# Fitting a minibinder to a PqqD family protein

A binder that covers polar groups on a protein takes away their water and has to offer something in return. This site, on a PqqD family protein from Streptomyces, posed that problem in several forms, mixing strand backbone with hydrophobic and acidic side chains on nearby helices.

Target sequence: MPLADTRRLRLVGSLHLQPGPEGTAQVVDDRTFTAAHVNTSARILLEALREPRTQEDLQAIFAKAADCSQKETVGPVARLVEELVEYGWVEEVDGEA

Starting minibinder, 80 residues: SDDDELMQAREDALNTPPNDIKKNLKSLRKILRLLKKSRSKRARRLARLIKKQIKRLEYALKNGIYDEKDINLIVAMAPQ

Backbone model:
């Protein structure tokens, strides 16, 4: 749980994201052999994480996609990031803010 | 074998739409049971994540809540 909100995260290179029906997707990690299917909201954020993003970047992206306030996205984005870290699906691009 | 059962449960979970809460719960509960048979540290870490997913889906099912704003990942462990 880093204190700096400016840390940039990106999907690890072993993770493959494949489009699914109705805006869903499947993700497969070749290194750990874990996989998931994800809903549209998760797919949008995972797609955004192909490029380095801060949590604030993800909040803004999700707020626009879901047509809601950025404050409403703080909890959901934090939970997604926590899960991605637990799975080892994201890496920190910059170690210093 | 347990590995064959886990592979099948993984395939079932990956082929189930993320919004089919009842079917995903059945698959995740099977995956969790099979992961608990393993003594590996990797299996224990994944079991904790699967438990969190199960609790989230149970809450959604009980309260009739499924919203496109909910971020939902249904994760399956690969065999071995």
């Amino acid at each position: 749980m880093p204190l700096a909100d400016t840390r940039r995260l990106r999907l690890v290179g072993s993770l493959h994201l494949q489009p699914g029906p109705e805006g869903t997707a499947q993700v497969v990690d070749d290194r750990t052999f874990t996989a998931a299917h994800v809903n549209t909201s998760a797919r949008i954020l995972l797609e955004a994480l192909r490029e380095p993003r801060t949590q604030e970047d993800l909040q803004a992206i999700f707020a626009k996609a879901a047509d809601c306030s950025q404050k409403e996205t703080v909890g959901p984005v934090a939970r997604l990031v926590e899960e991605l870290v637990e799975y080892g699906w994201v890496e920190e691009v910059d170690g210093e803010a | 074998s347990d590995d064959d059962e886990l592979m099948q449960a993984r395939e079932d979970a990956l082929n189930t739409p993320p919004n089919d809460i009842k079917k995903n719960l059945k698959s995740l509960r099977k995956i969790l049971r099979l992961l608990k048979k393993s003594r590996s540290k990797r299996a224990r870490r994944l079991a904790r994540l699967i438990k969190k997913q199960i609790k989230r889906l149970e809450y959604a099912l009980k309260n009739g809540i499924y919203d496109e704003k909910d971020i939902n990942l249904i994760v399956a462990m690969a065999p071995q």

All structures and binding outcomes here were computed, and none was measured in an experiment. Each candidate was made from the incumbent, the best design so far, and compared with it.

## Lys69Phe

Here Lys69Phe raised predicted binding. The binder's loop lysine had only grazed the target, whereas phenylalanine packed against target Ser41, Ala42, Leu45, Phe62, Pro76, Val77 and Leu80. This largely hydrophobic pocket probably suited an aromatic ring better than a charged chain.

The pose also shifted. Binder Ile71 had occupied much of that pocket, and binder Asn72 now paired its backbone with target His37 instead of Asn39, suggesting that the strand had slid along. This candidate became the incumbent.

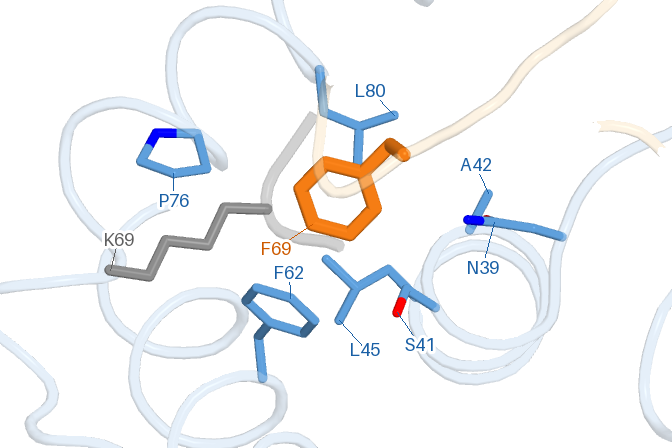
Lys69Phe near target Leu45, Phe62 and Leu80, with the old binder laid onto the new pose, the old side chain gray, the new one orange and target residues blue. Dashes in these pictures mark polar contacts in a single prediction; the text goes by what most predictions agree on, which may be fewer bonds.

## Arg10Trp + Asn72Phe

For Arg10Trp + Asn72Phe, the predicted outcome was a large loss of affinity, with no reliable pose. Arg10, in the binder's first helix, had brushed target Val28, while Asn72 had paired with target His37. Either bulky ring might have been hard to accommodate.

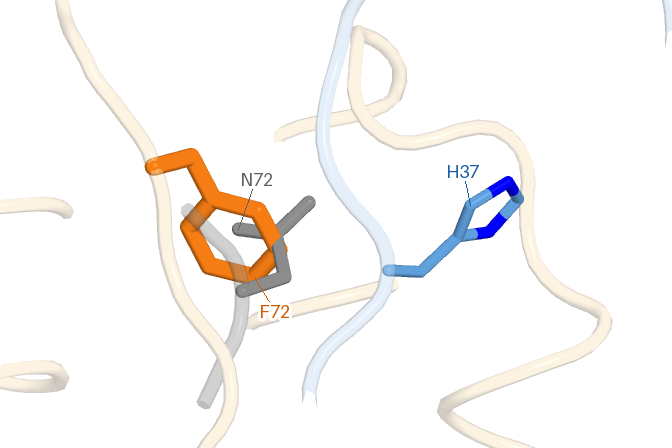
Asn72Phe beside target His37, with the variant laid onto the earlier pose.

## Val75Asp

The effect of Val75Asp on predicted binding was strongly detrimental. This binder strand residue had only lightly touched target Phe33 and Ala35, yet the variant could not be placed confidently. Aspartate is a poor strand former and costly to bury, and either property could have mattered.

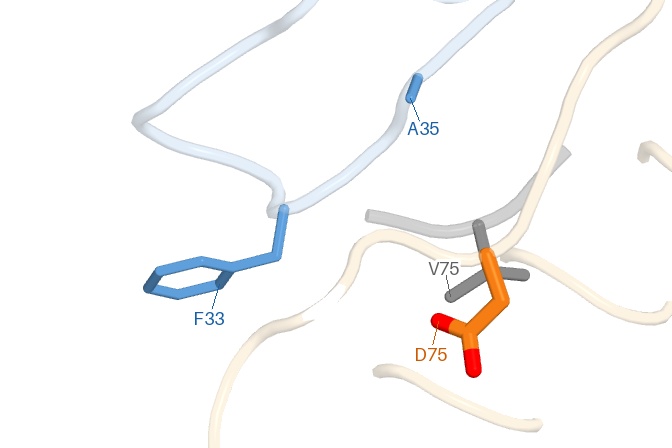
Val75Asp near target Phe33 and Ala35.

## Asn15Gln + Asp70Gln

Here Asn15Gln + Asp70Gln improved modelled binding. Position 15, in the binder's first helix, had no lasting target contact before or after. Loop residue Gln70 kept the aspartate's backbone and side-chain hydrogen bonds to target Asn39.

Nearby, binder Glu68 gained a hydrogen bond and packing with target Ser41 while leaving target Pro76. Removing a neighboring negative charge may have helped it settle, but neither substitution was tested alone. Both entered the incumbent.

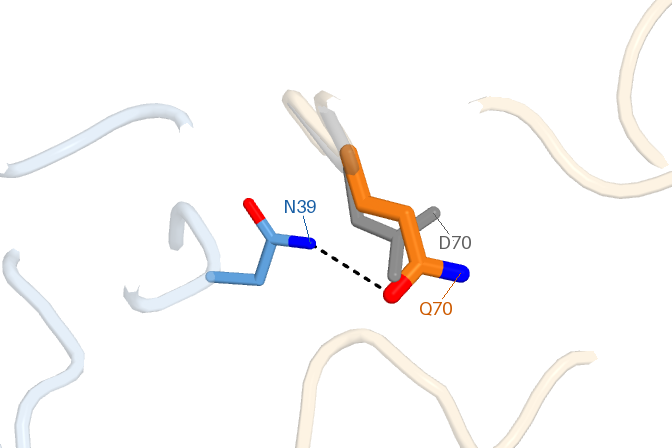
Asp70Gln beside target Asn39.

## Leu14Asn + Arg56Met

Leu14Asn + Arg56Met gave a steep loss of predicted affinity and no dependable pose. Leu14, in the binder's first helix, had packed on target Gln26 and bonded through its backbone to target His37. Arg56, in the third helix, had formed salt bridges with target Glu83 and Glu86 and a hydrogen bond to Tyr87. Methionine could not supply those polar interactions, though losing the leucine may have hurt too.

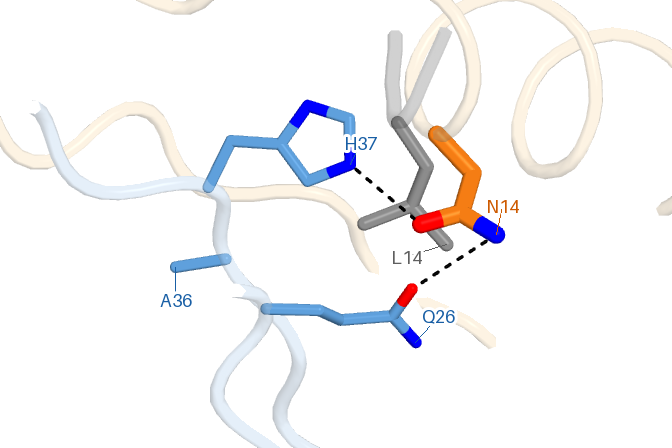
Leu14Asn near target Gln26, Ala36 and His37.

## Arg45Met + Leu73Val

The computed effect of Arg45Met + Leu73Val was severely detrimental, leaving the pose uncertain. Arg45, in the binder's third helix, had only skimmed the target, but strand residue Leu73 had packed against target Thr34, Tyr87 and Trp89. Valine may have been too short to reach those rings, although its effect was not isolated.

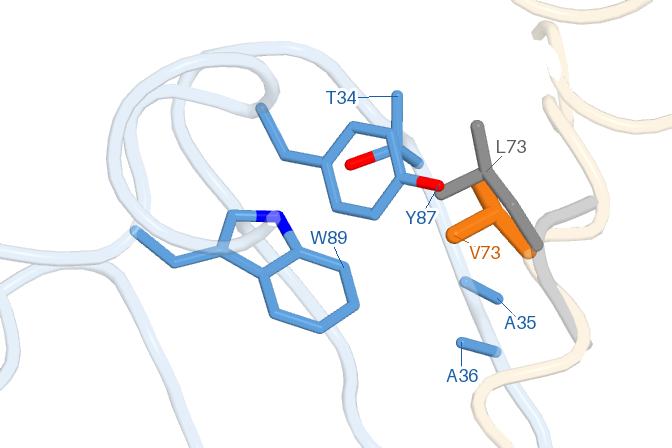
Leu73Val near target Thr34, Tyr87 and Trp89.

## Met77Ala

Here Met77Ala lowered predicted binding. Neither side chain at this binder loop position made steady contact with the target, so the contacts did not explain the decline.

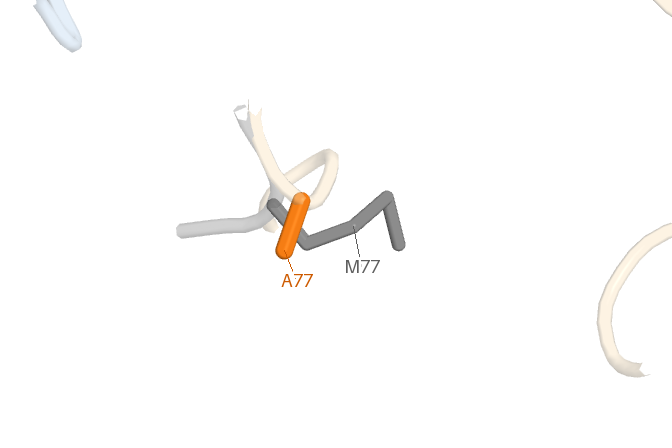
Met77Ala, with no target residue close enough to draw.

## Thr16Ile

For Thr16Ile, the prediction was a large loss of affinity. The binder loop kept its backbone hydrogen bond to target His37. Threonine's hydroxyl may have helped shape the loop, but the target contacts offered no explanation.

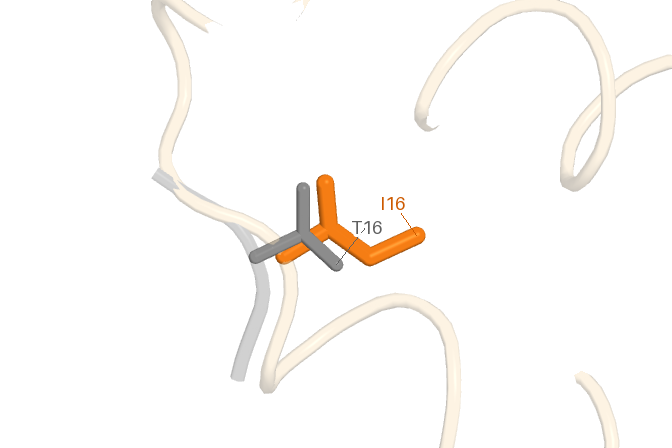
Thr16Ile, with no target residue within drawing range.

## Lys52His + Ala78Ile

The effect of Lys52His + Ala78Ile on modelled binding was highly unfavorable, and no convincing pose emerged. Lys52, in the binder's third helix, had made a salt bridge with target Glu86, which a shorter, mostly neutral histidine would struggle to replace. Loop residue Ala78 had just brushed target Phe33, and added bulk there could also have contributed.

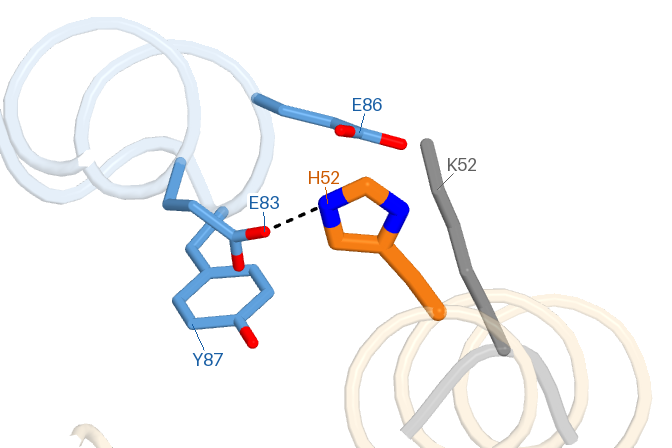
Lys52His near target Glu83, Glu86 and Tyr87.

## Arg10Met + Arg42Lys

Here Arg10Met + Arg42Lys sharply lowered predicted binding, leaving no trustworthy pose. Binder Arg10 had grazed target Val28 and Ala35, while Arg42, in the third helix, had packed on target Phe33. Lysine kept the charge but lacked arginine's flat guanidinium group, which can lie against a ring. That was one possible cause.

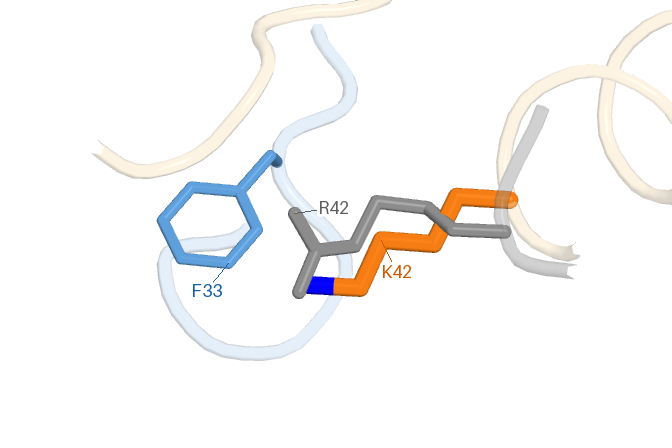
Arg42Lys beside target Phe33.

## Pro18Tyr + Ala76Met

Pro18Tyr + Ala76Met brought a major loss of computed affinity. In the binder's loops, Tyr18 kept proline's packing on target Thr24 and Asn39 but lost His37 and Val38. Met76 kept alanine's backbone bond to target Phe33 and reached further, to Val28, Asp30 and Ala35.

Meanwhile, binder Leu46 left target Phe33, and binder Gln70 lost its side-chain hydrogen bond to target Asn39. The larger residues may have disturbed the wider fit.

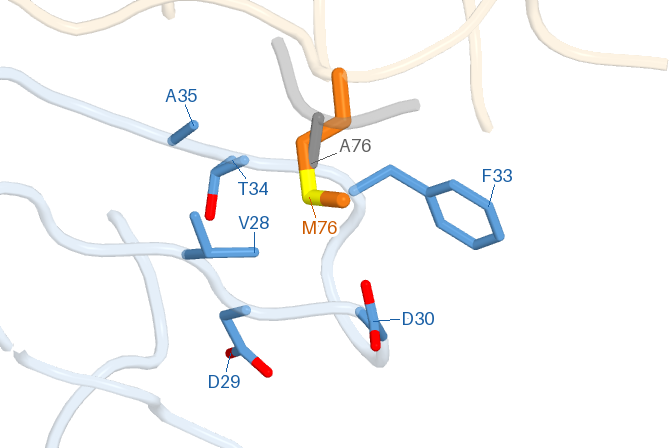
Ala76Met near target Val28, Asp30, Phe33 and Ala35.

## Arg42Gly + Ala76Ile

The predicted effect of Arg42Gly + Ala76Ile was strongly detrimental. Glycine, which tends to destabilize helices, gave up the arginine's packing on target Phe33. Binder Ile76 added contacts with target Val28 and Ala35, and binder Arg45 and Ile74 also gained contacts.

Yet the same Leu46 and Gln70 interactions vanished as with Met76. This hinted that bulk at binder position 76 was disruptive, though both tests included another substitution.

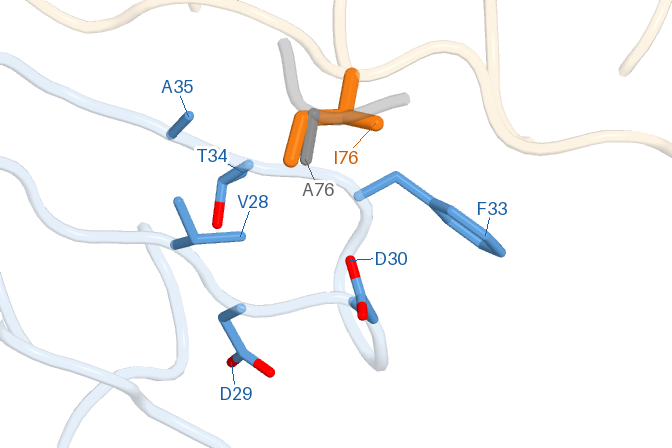
Ala76Ile near target Val28, Phe33, Thr34 and Ala35.

## Ile74Val + Met77Ala

Here Ile74Val + Met77Ala raised predicted binding. Valine preserved the binder strand's backbone pairing and packing with target Ala35, and position 77 still had no steady contact. Binder Leu14 gained packing on target Ala36 and His37, while binder Ile71 lost target Leu80.

Because Met77Ala alone had been unfavorable, the gain pointed to Val74, at least alongside Ala77. Its smaller side chain perhaps let the first helix settle closer. Both substitutions joined the incumbent.

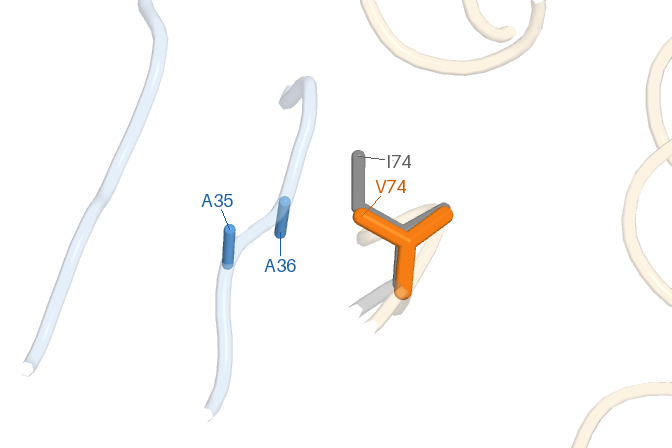
Ile74Val beside target Ala35 and Ala36.

## Glu68Lys

For Glu68Lys, the predicted outcome was a loss of affinity. The binder loop still held target Asn39 and Phe62 and now touched Pro76, but lost its hydrogen bond and packing with Ser41. Binder Gln70 also lost its side-chain bond to target Asn39, and binder Asp67 came close to the like-charged target Glu83. Lysine, unable to accept a hydrogen bond through its side chain, may have unsettled the loop.

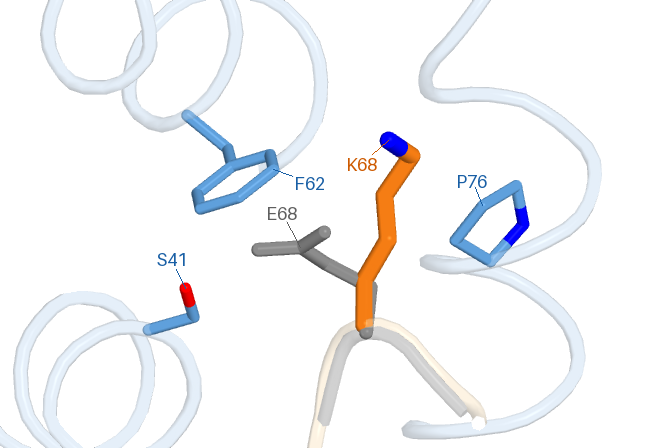
Glu68Lys near target Ser41, Phe62 and Pro76.

## Glu68Ala + Asn72Asp

The effect of Glu68Ala + Asn72Asp on computed binding was severely unfavorable. Binder Ala68, like lysine, lost the hydrogen bond to target Ser41, while binder Asp72 kept its backbone pairing with target His37. Hydrogen bonds from binder Arg56 to target Tyr87 and from the Gln70 side chain to target Asn39 also disappeared. The result fit a role for Glu68, but the new charge at 72 may have shared the blame.

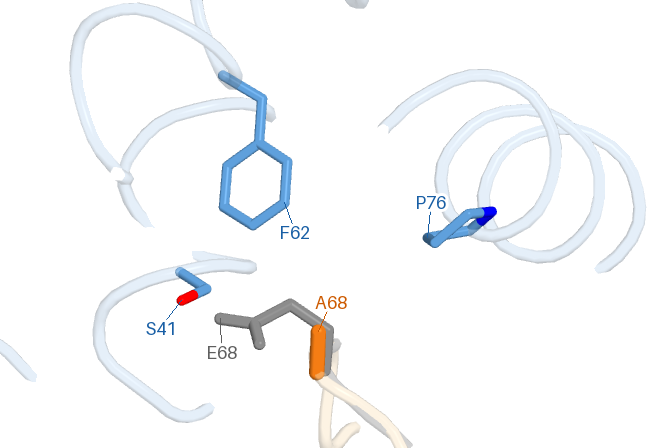
Glu68Ala near target Ser41, Phe62 and Pro76.

## Gln70Asn + Val74Ile

Here Gln70Asn + Val74Ile greatly lowered predicted binding. Binder Asn70 kept its backbone bonds to target Asn39 but lost the side-chain bond. Length alone could not explain that, since the similarly short aspartate had made it. Binder Ile74 retained its contacts with target Ala35, and Ile71 regained target Leu80. Undoing the earlier valine substitution may have added to the loss.

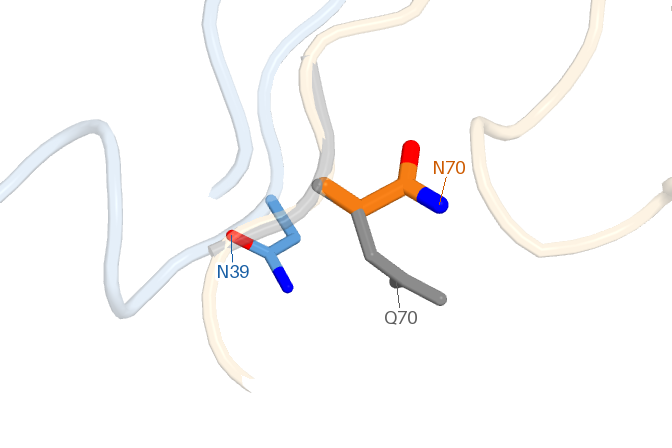
Gln70Asn beside target Asn39.

## Ala78Lys

Ala78Lys produced essentially no change in predicted affinity. Neither residue made steady target contact, suggesting that this binder loop position had room for a flexible, charged chain. The incumbent stayed in place.

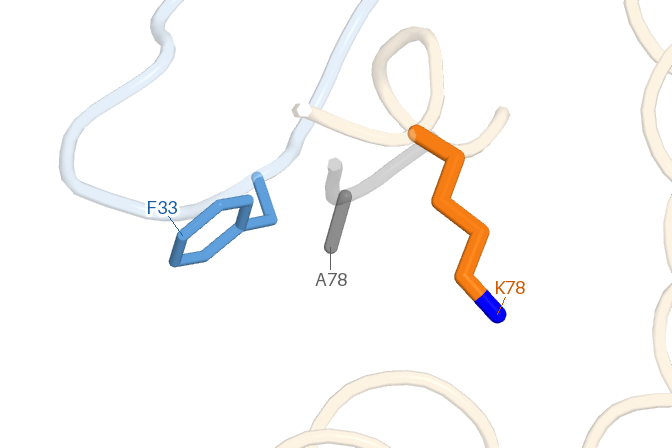
Ala78Lys near target Phe33.

## The final design

The best design carried Asn15Gln + Lys69Phe + Asp70Gln + Ile74Val + Met77Ala. Its predicted binding was far better than that of the start, and its interface was modelled with confidence.

Final sequence: SDDDELMQAREDALQTPPNDIKKNLKSLRKILRLLKKSRSKRARRLARLIKKQIKRLEYALKNGIYDEFQINLVVAAAPQ

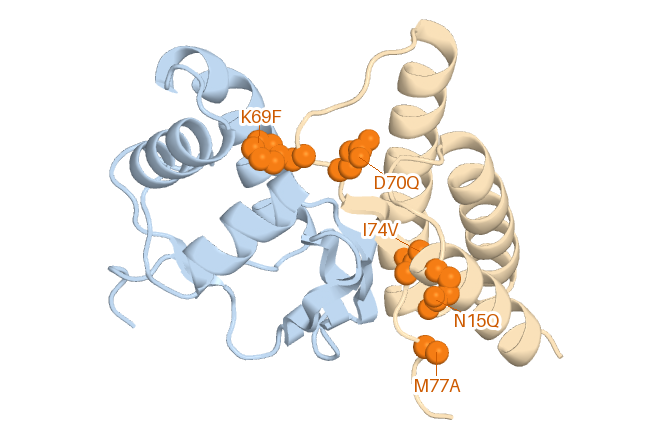
The final complex, with the target pale blue, the binder pale orange and side chains that differ from the start shown as orange spheres.

## What the predictions favored

The predictions favored backbone pairing of binder residues 70, 72, 74 and 76 with target Asn39, His37, Ala35 and Phe33, anchored by an aromatic ring at binder position 69 in the pocket around target Leu45, Phe62 and Leu80. The preferred side chains were compact valine at 74, probably alanine at 76, and hydrogen-bonding Glu68 and Gln70 facing target Ser41 and Asn39.

Evidence from paired substitutions, and so less certain, supported keeping hydrophobic Leu14, Pro18 and Leu73 on the binder, along with Arg42 against target Phe33 and the positive Lys52 and Arg56 opposite target Glu86 and Glu83.

The clearest things to avoid in the binder were aspartate at 75, isoleucine at 16 and lysine at 68. Extra bulk at 76 also looked unpromising, since its added contacts came with losses elsewhere.